# Fitting a minibinder to a MoaD/ThiS family protein

We start with an 84-residue helical minibinder that rests its second and third helices against a MoaD/ThiS family protein from Bacteroidota. Every structure here is computed, and every effect comes from a model's assessment of the predicted interface rather than from a measurement.

The target: MKVEILLFGQISEIVGEQTIVMENINNKEELMKSMFATYPALSKMNFKIAINRELTESNLNLNDGDQVALLPPFAGG

The starting design: DVSIEDLEKFSLEEQYQLLILKLMAVPIELAEVFAKAMESPKKNFEKAMEKIEKNEDKIKKVFGDDSKKLMKLIKKLFKEAEKQ

In silico complex, binder last:
Amino acid sequence: MKVEILLFGQISEIVGEQTIVMENINNKEELMKSMFATYPALSKMNFKIAINRELTESNLNLNDGDQVALLPPFAGG
Amino acid sequence: DVSIEDLEKFSLEEQYQLLILKLMAVPIELAEVFAKAMESPKKNFEKAMEKIEKNEDKIKKVFGDDSKKLMKLIKKLFKEAEKQ
Repeated sequence: MKVEILLFGQISEIVGEQTIVMENINNKEELMKSMFATYPALSKMNFKIAINRELTESNLNLNDGDQVALLPPFAGG
Repeated sequence: DVSIEDLEKFSLEEQYQLLILKLMAVPIELAEVFAKAMESPKKNFEKAMEKIEKNEDKIKKVFGDDSKKLMKLIKKLFKEAEKQ
């Protein structure tokens, strides 16, 4: 199972990519855990997550081919 | 799916984040240009607006009549971010 991760603003600068593909990630919690393990600097940022272009606060399951966007906080900081 | 008119009901941060999602429907590079410029809006506003305005025809193809509202919201968010 593969999901596409879209990265914007400072998030893409930290990762070094606009888009990455992650495998074997079943839900939002696993995604965040993997992202923070690989890119520790992201743990200091209050970014939001959209799954298939919808903002979500819940721990939704991910499906193969899902598109996940990591959205930076408002730049006014 | 939130309409461009309804975006203004949300907080500025949510408007910014939802606007990034809307711009992904145009070539994804426009969403990237917008989000990257918002990291330093005072420094990047004019360059970013120039790039976005060069692609207004692509925005119009996706959003039709709503393209002008989208462009207004982009400018509003840059102005609000500059106040920060």

On the binder's helix 2, I20, L21 and M24 cover a strand surface that includes target F8, A50, A69 and L71. Binder L12, E13, Y16, M38 and A81 gather around target F74, in a loop, while helix 3 runs past target F8, G9 and Q10.

Each mutant is built from and compared with the parent sequence, the best design so far. Target residues are always labelled as such; all others are the binder's.

## L to I at position 12, E to A at position 39

L12 touches target F74. E39 lies against target G9 and Q10, hydrogen-bonding to the latter's backbone, close to the like charge of target E13.

The pair is predicted to have no real effect on binding, and the parent stays. I12 still meets target F74, while A39 only grazes target Q10. Losing a hydrogen bond may be offset by relieving charge repulsion.

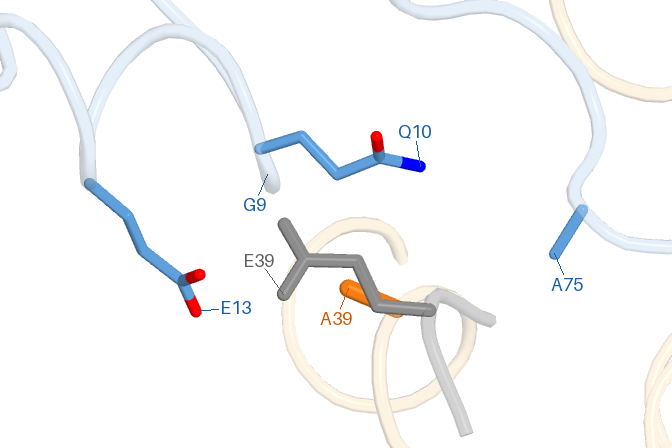
E to A at position 39 near target G9, Q10 and E13, with the old side chain gray, the new one orange and target residues blue. Each close-up shows one of several predicted models, with close polar atoms joined by dashes; the discussion ignores those that don't recur across predictions.

## K to R at position 36

K36, on helix 3, just brushes target G9 and E13.

Following this edit, the binder is expected to bind less tightly, so we drop it. R36 reaches target G9 and forms a salt bridge with target E13, but I20 loses target P72. Perhaps the larger side chain disturbs how the helices sit.

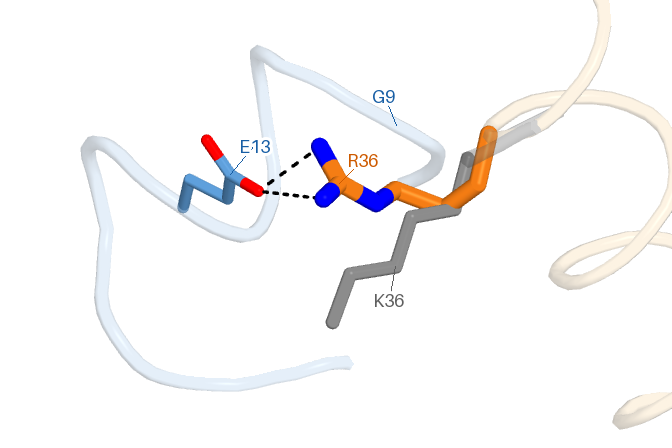
K to R at position 36, with target G9 and E13.

## D to S at position 1

D1, at the start of the chain, has no steady contact with the target.

Against the parent sequence, this edit likely wins on predicted binding, and we carry it forward. S1 makes no steady contact either. E39 no longer sits close to target E13, but the contacts don't explain how so remote an edit helps.

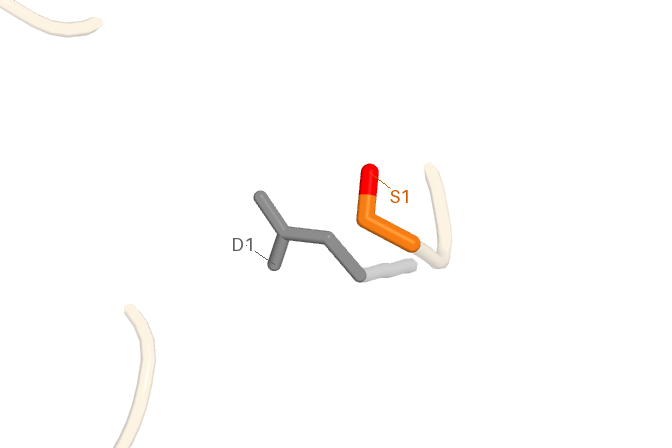
D to S at position 1, with no target residue near enough to draw.

## M to L at position 71

M71, on helix 5, makes no lasting contact with the target.

The edit seems to leave predicted affinity intact, and the parent is unchanged. L71 also stays off the interface, where one hydrophobic side chain can apparently replace the other.

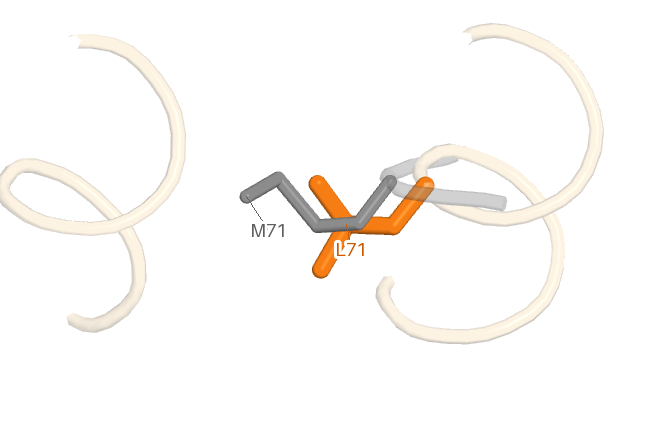
M to L at position 71, with no target residue in range.

## E to I at position 13, Q to M at position 84

E13 rests on target P73 and F74, and the terminal Q84 on target A75.

Together these edits weaken predicted binding and are discarded. Both new side chains touch target F74, but position 13 gives up target P73, and L21 and A35 lose target R53 and F8, respectively. The extra hydrophobicity may come with a poorer fit, though either edit could be responsible.

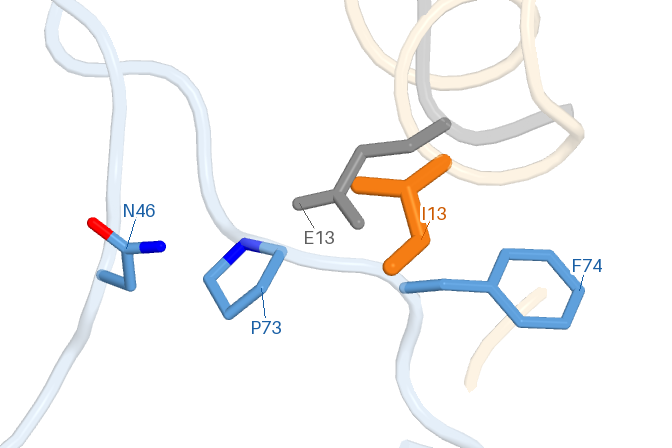
E to I at position 13, with target N46, P73 and F74.

## Q to H at position 17, E to K at position 29

Q17 lies against target K48 and L71 and hydrogen-bonds to the backbone of target P72. E29, in a loop, has no steady partner on the target.

With these edits the binder is expected to bind more tightly, and this mutant becomes the parent. H17 keeps the glutamine's contacts and adds target L55, while K29 grazes target Q18. E13 gains a hydrogen bond to the backbone of target F74, though a few packing contacts disappear. Histidine plausibly suits this spot by combining a flat ring with hydrogen bonding, but we can't separate the two edits.

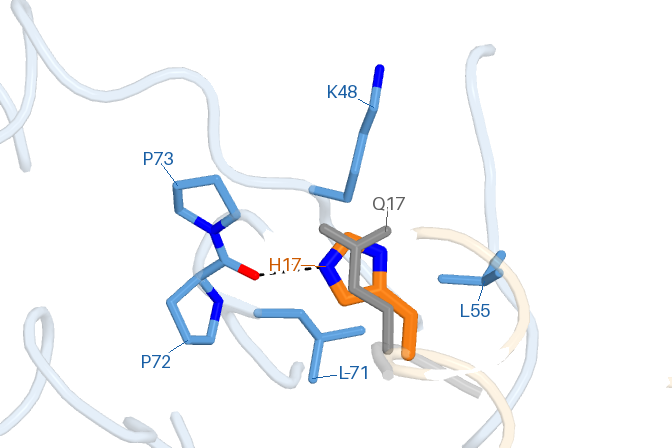
Q to H at position 17, with target K48, L55, L71, P72 and P73.

## L to M at position 77, E to D at position 80, Q to K at position 84

In the current parent, L77 and E80 on helix 5 both touch target F74, and Q84 touches target A75.

This trio likely loses to the parent on predicted binding, by a wide margin, and is left behind. M77, D80 and the unedited A81 all let go of target F74, and K84 merely skims target G76. The likely cost is that helix 5 stops covering the aromatic ring.

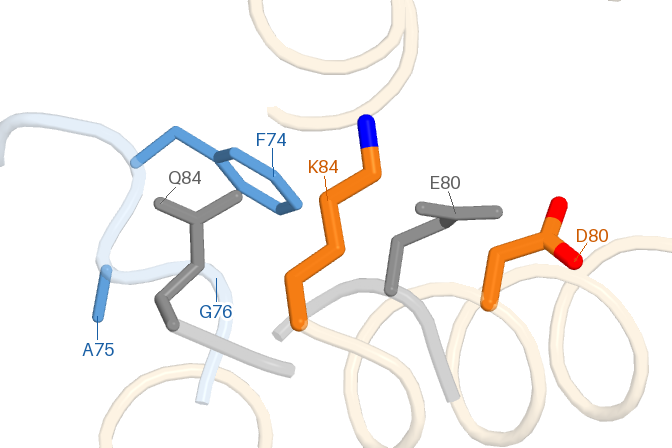
Q to K at position 84 and E to D at position 80, with target F74, A75 and G76.

## M to S at position 24, E to D at position 39

M24 now spans target L6, F8 and R53, while E39 holds target G9 and Q10.

The pair seems to diminish predicted affinity, so the parent stands. S24 hydrogen-bonds to target R53 but leaves the two hydrophobic residues. D39 keeps its backbone hydrogen bond to target Q10 and loses target G9. Serine is probably too small to replace methionine's packing, although aspartate may share the blame.

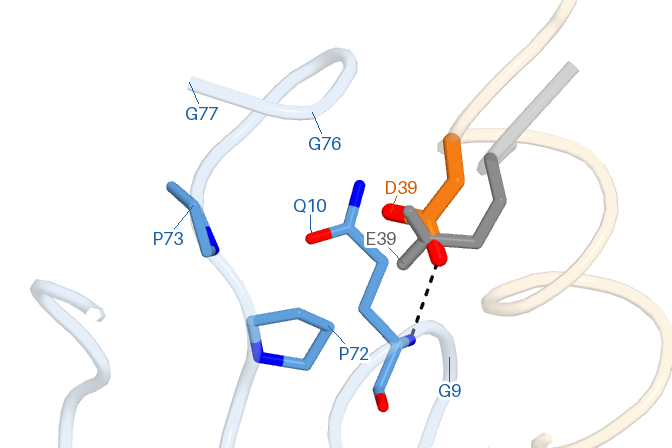
E to D at position 39, with target G9, Q10, P72 and P73.

## E to R at position 32, E to R at position 80, A to S at position 81

E32 lies on target F8 and Q18; E80 and A81 flank target F74.

These edits weaken modelled binding and are not kept. R32 retains both contacts and adds hydrogen bonds to target T19 and the backbones of target L7 and Q18. S81 stays on target F74, but R80 leaves it. That loss may outweigh the new hydrogen bonds.

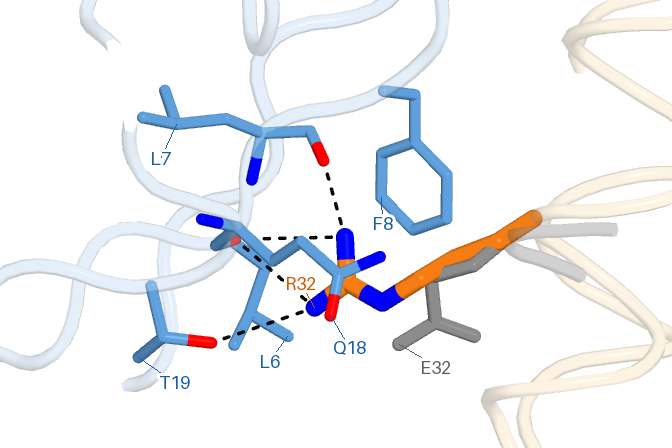
E to R at position 32, with target L7, F8, Q18 and T19.

## E to Q at position 13, H to Y at position 17

E13 hydrogen-bonds to the backbone of target F74. H17 does the same with target P72 while touching target K48, L55 and L71.

Following these edits, the binder is expected to bind far less tightly, and we keep the parent. Q13 preserves its hydrogen bond. Y17 spreads onto target P72 and P73 but loses histidine's, while L12 slips off target F74 and I20 off target L71. Tyrosine may be too bulky here, though the missing charge at 13 could also matter.

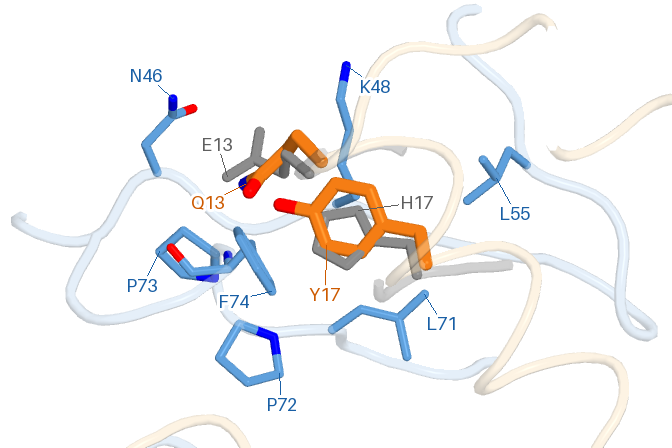
H to Y at position 17 and E to Q at position 13, with target K48, L55, L71, P72, P73 and F74.

## E to D at position 32

E32 reaches from helix 3 across target F8 and Q18.

Against the parent sequence, this edit likely loses on predicted binding, so glutamate stays. D32 still touches target F8 and hydrogen-bonds to target Q18 and the backbone of target G9, but it no longer packs against target Q18. With the charge unchanged, glutamate's extra length seems to be what counts.

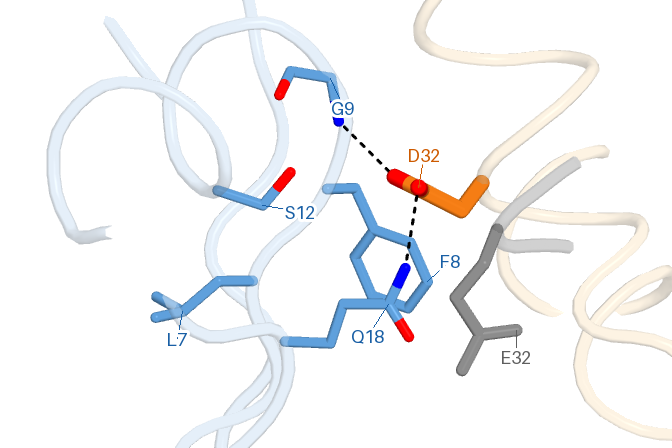
E to D at position 32, with target F8, G9 and Q18.

## S to A at position 3, M to V at position 38, E to L at position 82

Of these three residues, only M38 has a steady target contact, with target F74.

Predicted affinity seems to remain intact, and the parent carries on. V38 still reaches the ring, while A3 and L82 stay clear of the target. A smaller hydrophobic residue appears sufficient at 38.

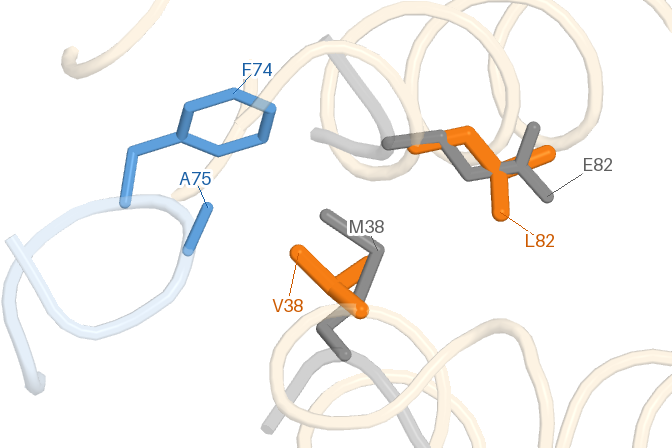
M to V at position 38 and E to L at position 82, with target F74 and A75.

## E to V at position 13

E13 both leans on target F74 and hydrogen-bonds to its backbone.

This edit sharply weakens predicted binding and is dropped. V13 hardly reaches target F74, and its side chain cannot hydrogen-bond. The position probably needs both length and a polar tip, which would fit the earlier isoleucine mutant too.

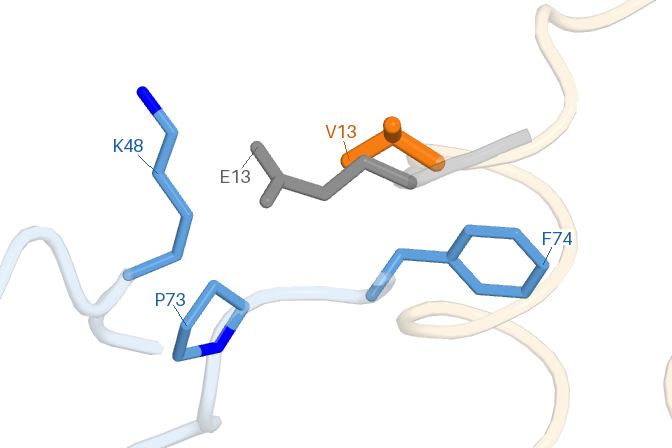
E to V at position 13, with target K48, P73 and F74.

## L to Q at position 12, E to R at position 39

L12 borders target F74, and E39 hydrogen-bonds to the backbone of target Q10.

After these edits the binder is expected to bind less tightly, so neither is kept. Q12 still touches the ring, and R39 trades the backbone hydrogen bond for a salt bridge with target E13. A polar group beside target F74 may be the cost, or arginine may fit poorly; this mutant can't tell us which.

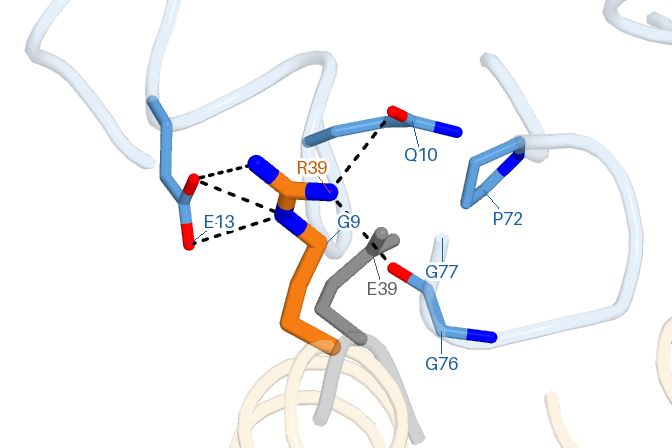
E to R at position 39, with target G9, Q10 and E13.

## A to M at position 35

A35 sets its methyl group against target F8.

This edit likely loses heavily to the parent on predicted binding, and alanine remains. M35 touches target F8 and P72, but I20 loses target F8 and L71, and E32 loses target Q18. The longer side chain appears to act as a wedge, lifting other residues off the target.

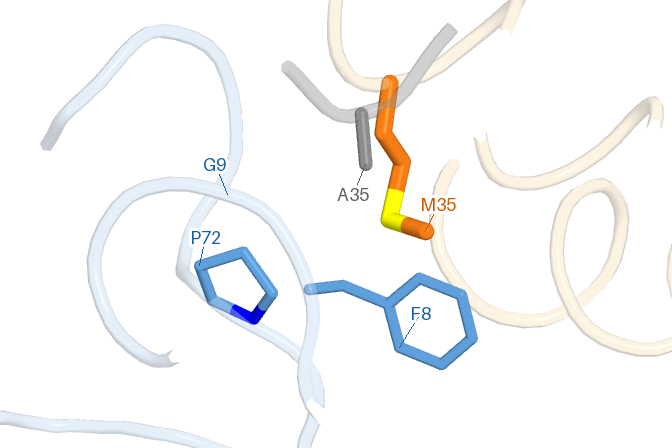
A to M at position 35, with target F8, G9 and P72.

## E to L at position 39, L to I at position 77

E39 sits on target G9 and Q10, and L77 on target F74.

The pair seems to leave predicted affinity about where it was, so the parent stays. L39 lies against target G9, Q10 and E13 without the hydrogen bond, and I77 keeps target F74. As the earlier alanine suggested, that hydrogen bond looks dispensable.

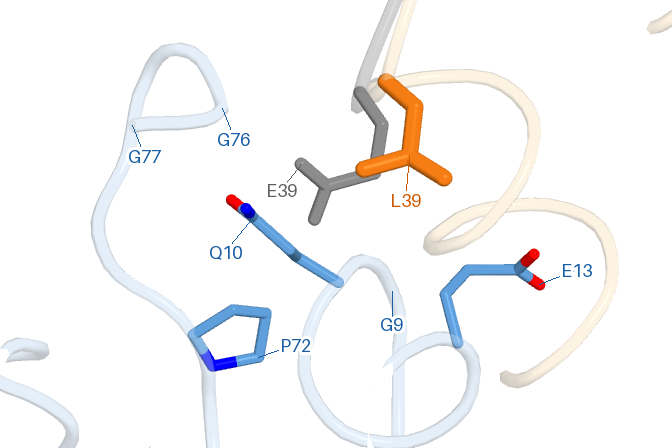
E to L at position 39, with target G9, Q10 and E13.

## A to Y at position 35

We return to A35 and its contact with target F8.

Tyrosine greatly weakens predicted binding and is rejected. The model finds no reliable placement for the binder, so we have no new contacts to read. Alongside the methionine result, this suggests there is little spare room here.

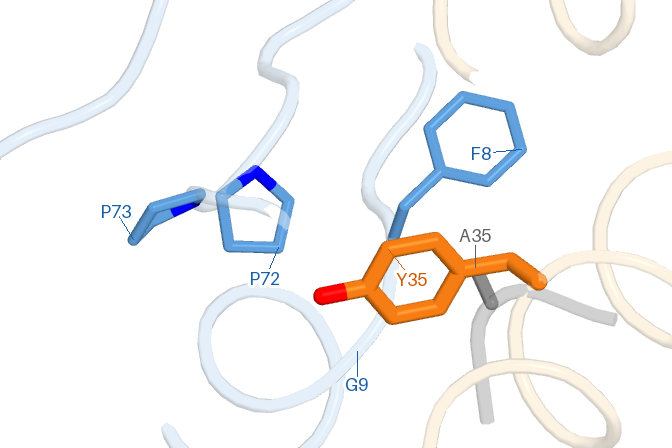
A to Y at position 35, with target F8, G9, P72 and P73.

## E to D at position 13, M to Q at position 24, E to D at position 32

E13 holds target F74, M24 covers target L6, F8 and R53, and E32 meets target F8 and Q18.

Following these edits, the binder is expected to bind much less tightly, and the parent stands. D13 keeps its hydrogen bond but loses its packing, Q24 retains only target F8, and D32 engages only target Q18. Thinner packing at all three sites probably adds up.

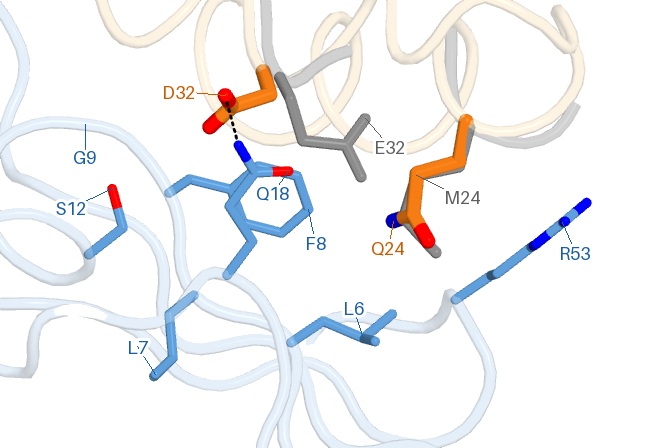
M to Q at position 24 and E to D at position 32, with target L6, F8, Q18 and R53.

## L to Q at position 18, K to S at position 36, E to R at position 56

L18 touches target L55, K36 brushes target G9 and E13, and E56 on helix 4 has no steady target contact.

Against the parent sequence, this trio likely wins on predicted binding, and we adopt it. Binder Q18 only skims target L55, which L21 also releases. S36 grazes target G9, and R56 stays off the interface. The contacts don't explain the gain. Less bulk at 36 would fit arginine's poor showing there, but no edit can take sole credit.

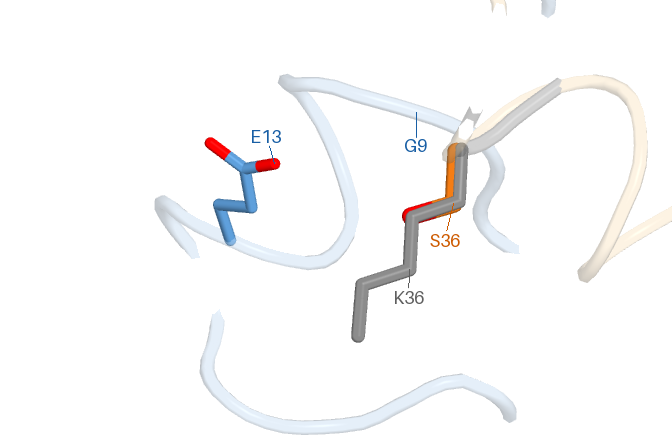
K to S at position 36, with target G9 and E13.

## What this target wants from a binder

That last mutant is the overall best: SVSIEDLEKFSLEEQYHQLILKLMAVPIKLAEVFASAMESPKKNFEKAMEKIEKNRDKIKKVFGDDSKKLMKLIKKLFKEAEKQ

It carries S1, H17, Q18, K29, S36 and R56, and is predicted to bind far better than the starting design, with a confidently modelled interface in which K29 hydrogen-bonds to target Q18.

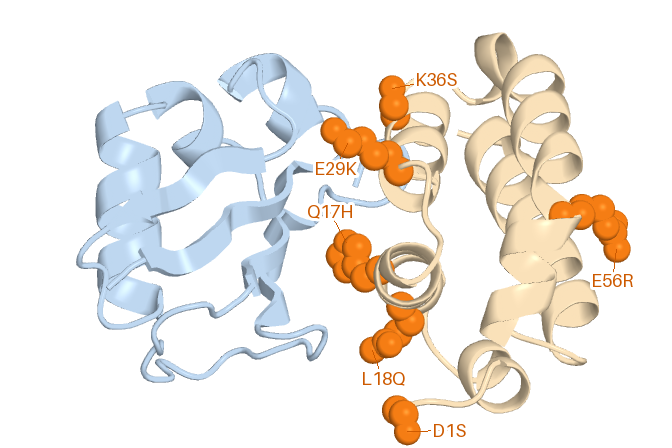
The final complex, with the target pale blue, the binder pale orange and side chains that differ from the start as orange spheres.

The predictions favor hydrophobic cover for the target's strands around F8 and L71, supplied by I20, L21 and M24, although positions 20 and 21 are never varied. They also favor enclosing target F74 with L12, Y16, M38, L77, E80 and A81. Isoleucine at 12 or 77 and valine at 38 appear tolerated.

For the target's loop backbone, they favor polar side chains that fit closely: glutamate at 13 for target F74 and histidine at 17 for target P72. Beside target F8, they favor glutamate's reach at 32 and alanine's small size at 35. Position 39 is more forgiving.

The predictions argue against bulk at 35, short or hydrophobic replacements at 13, polar replacements at 24, and pulling helix 5 off target F74. They also give no reason to chase salt bridges with target E13: here, new polar contacts seem to count for less than preserving the packing around target F8 and F74.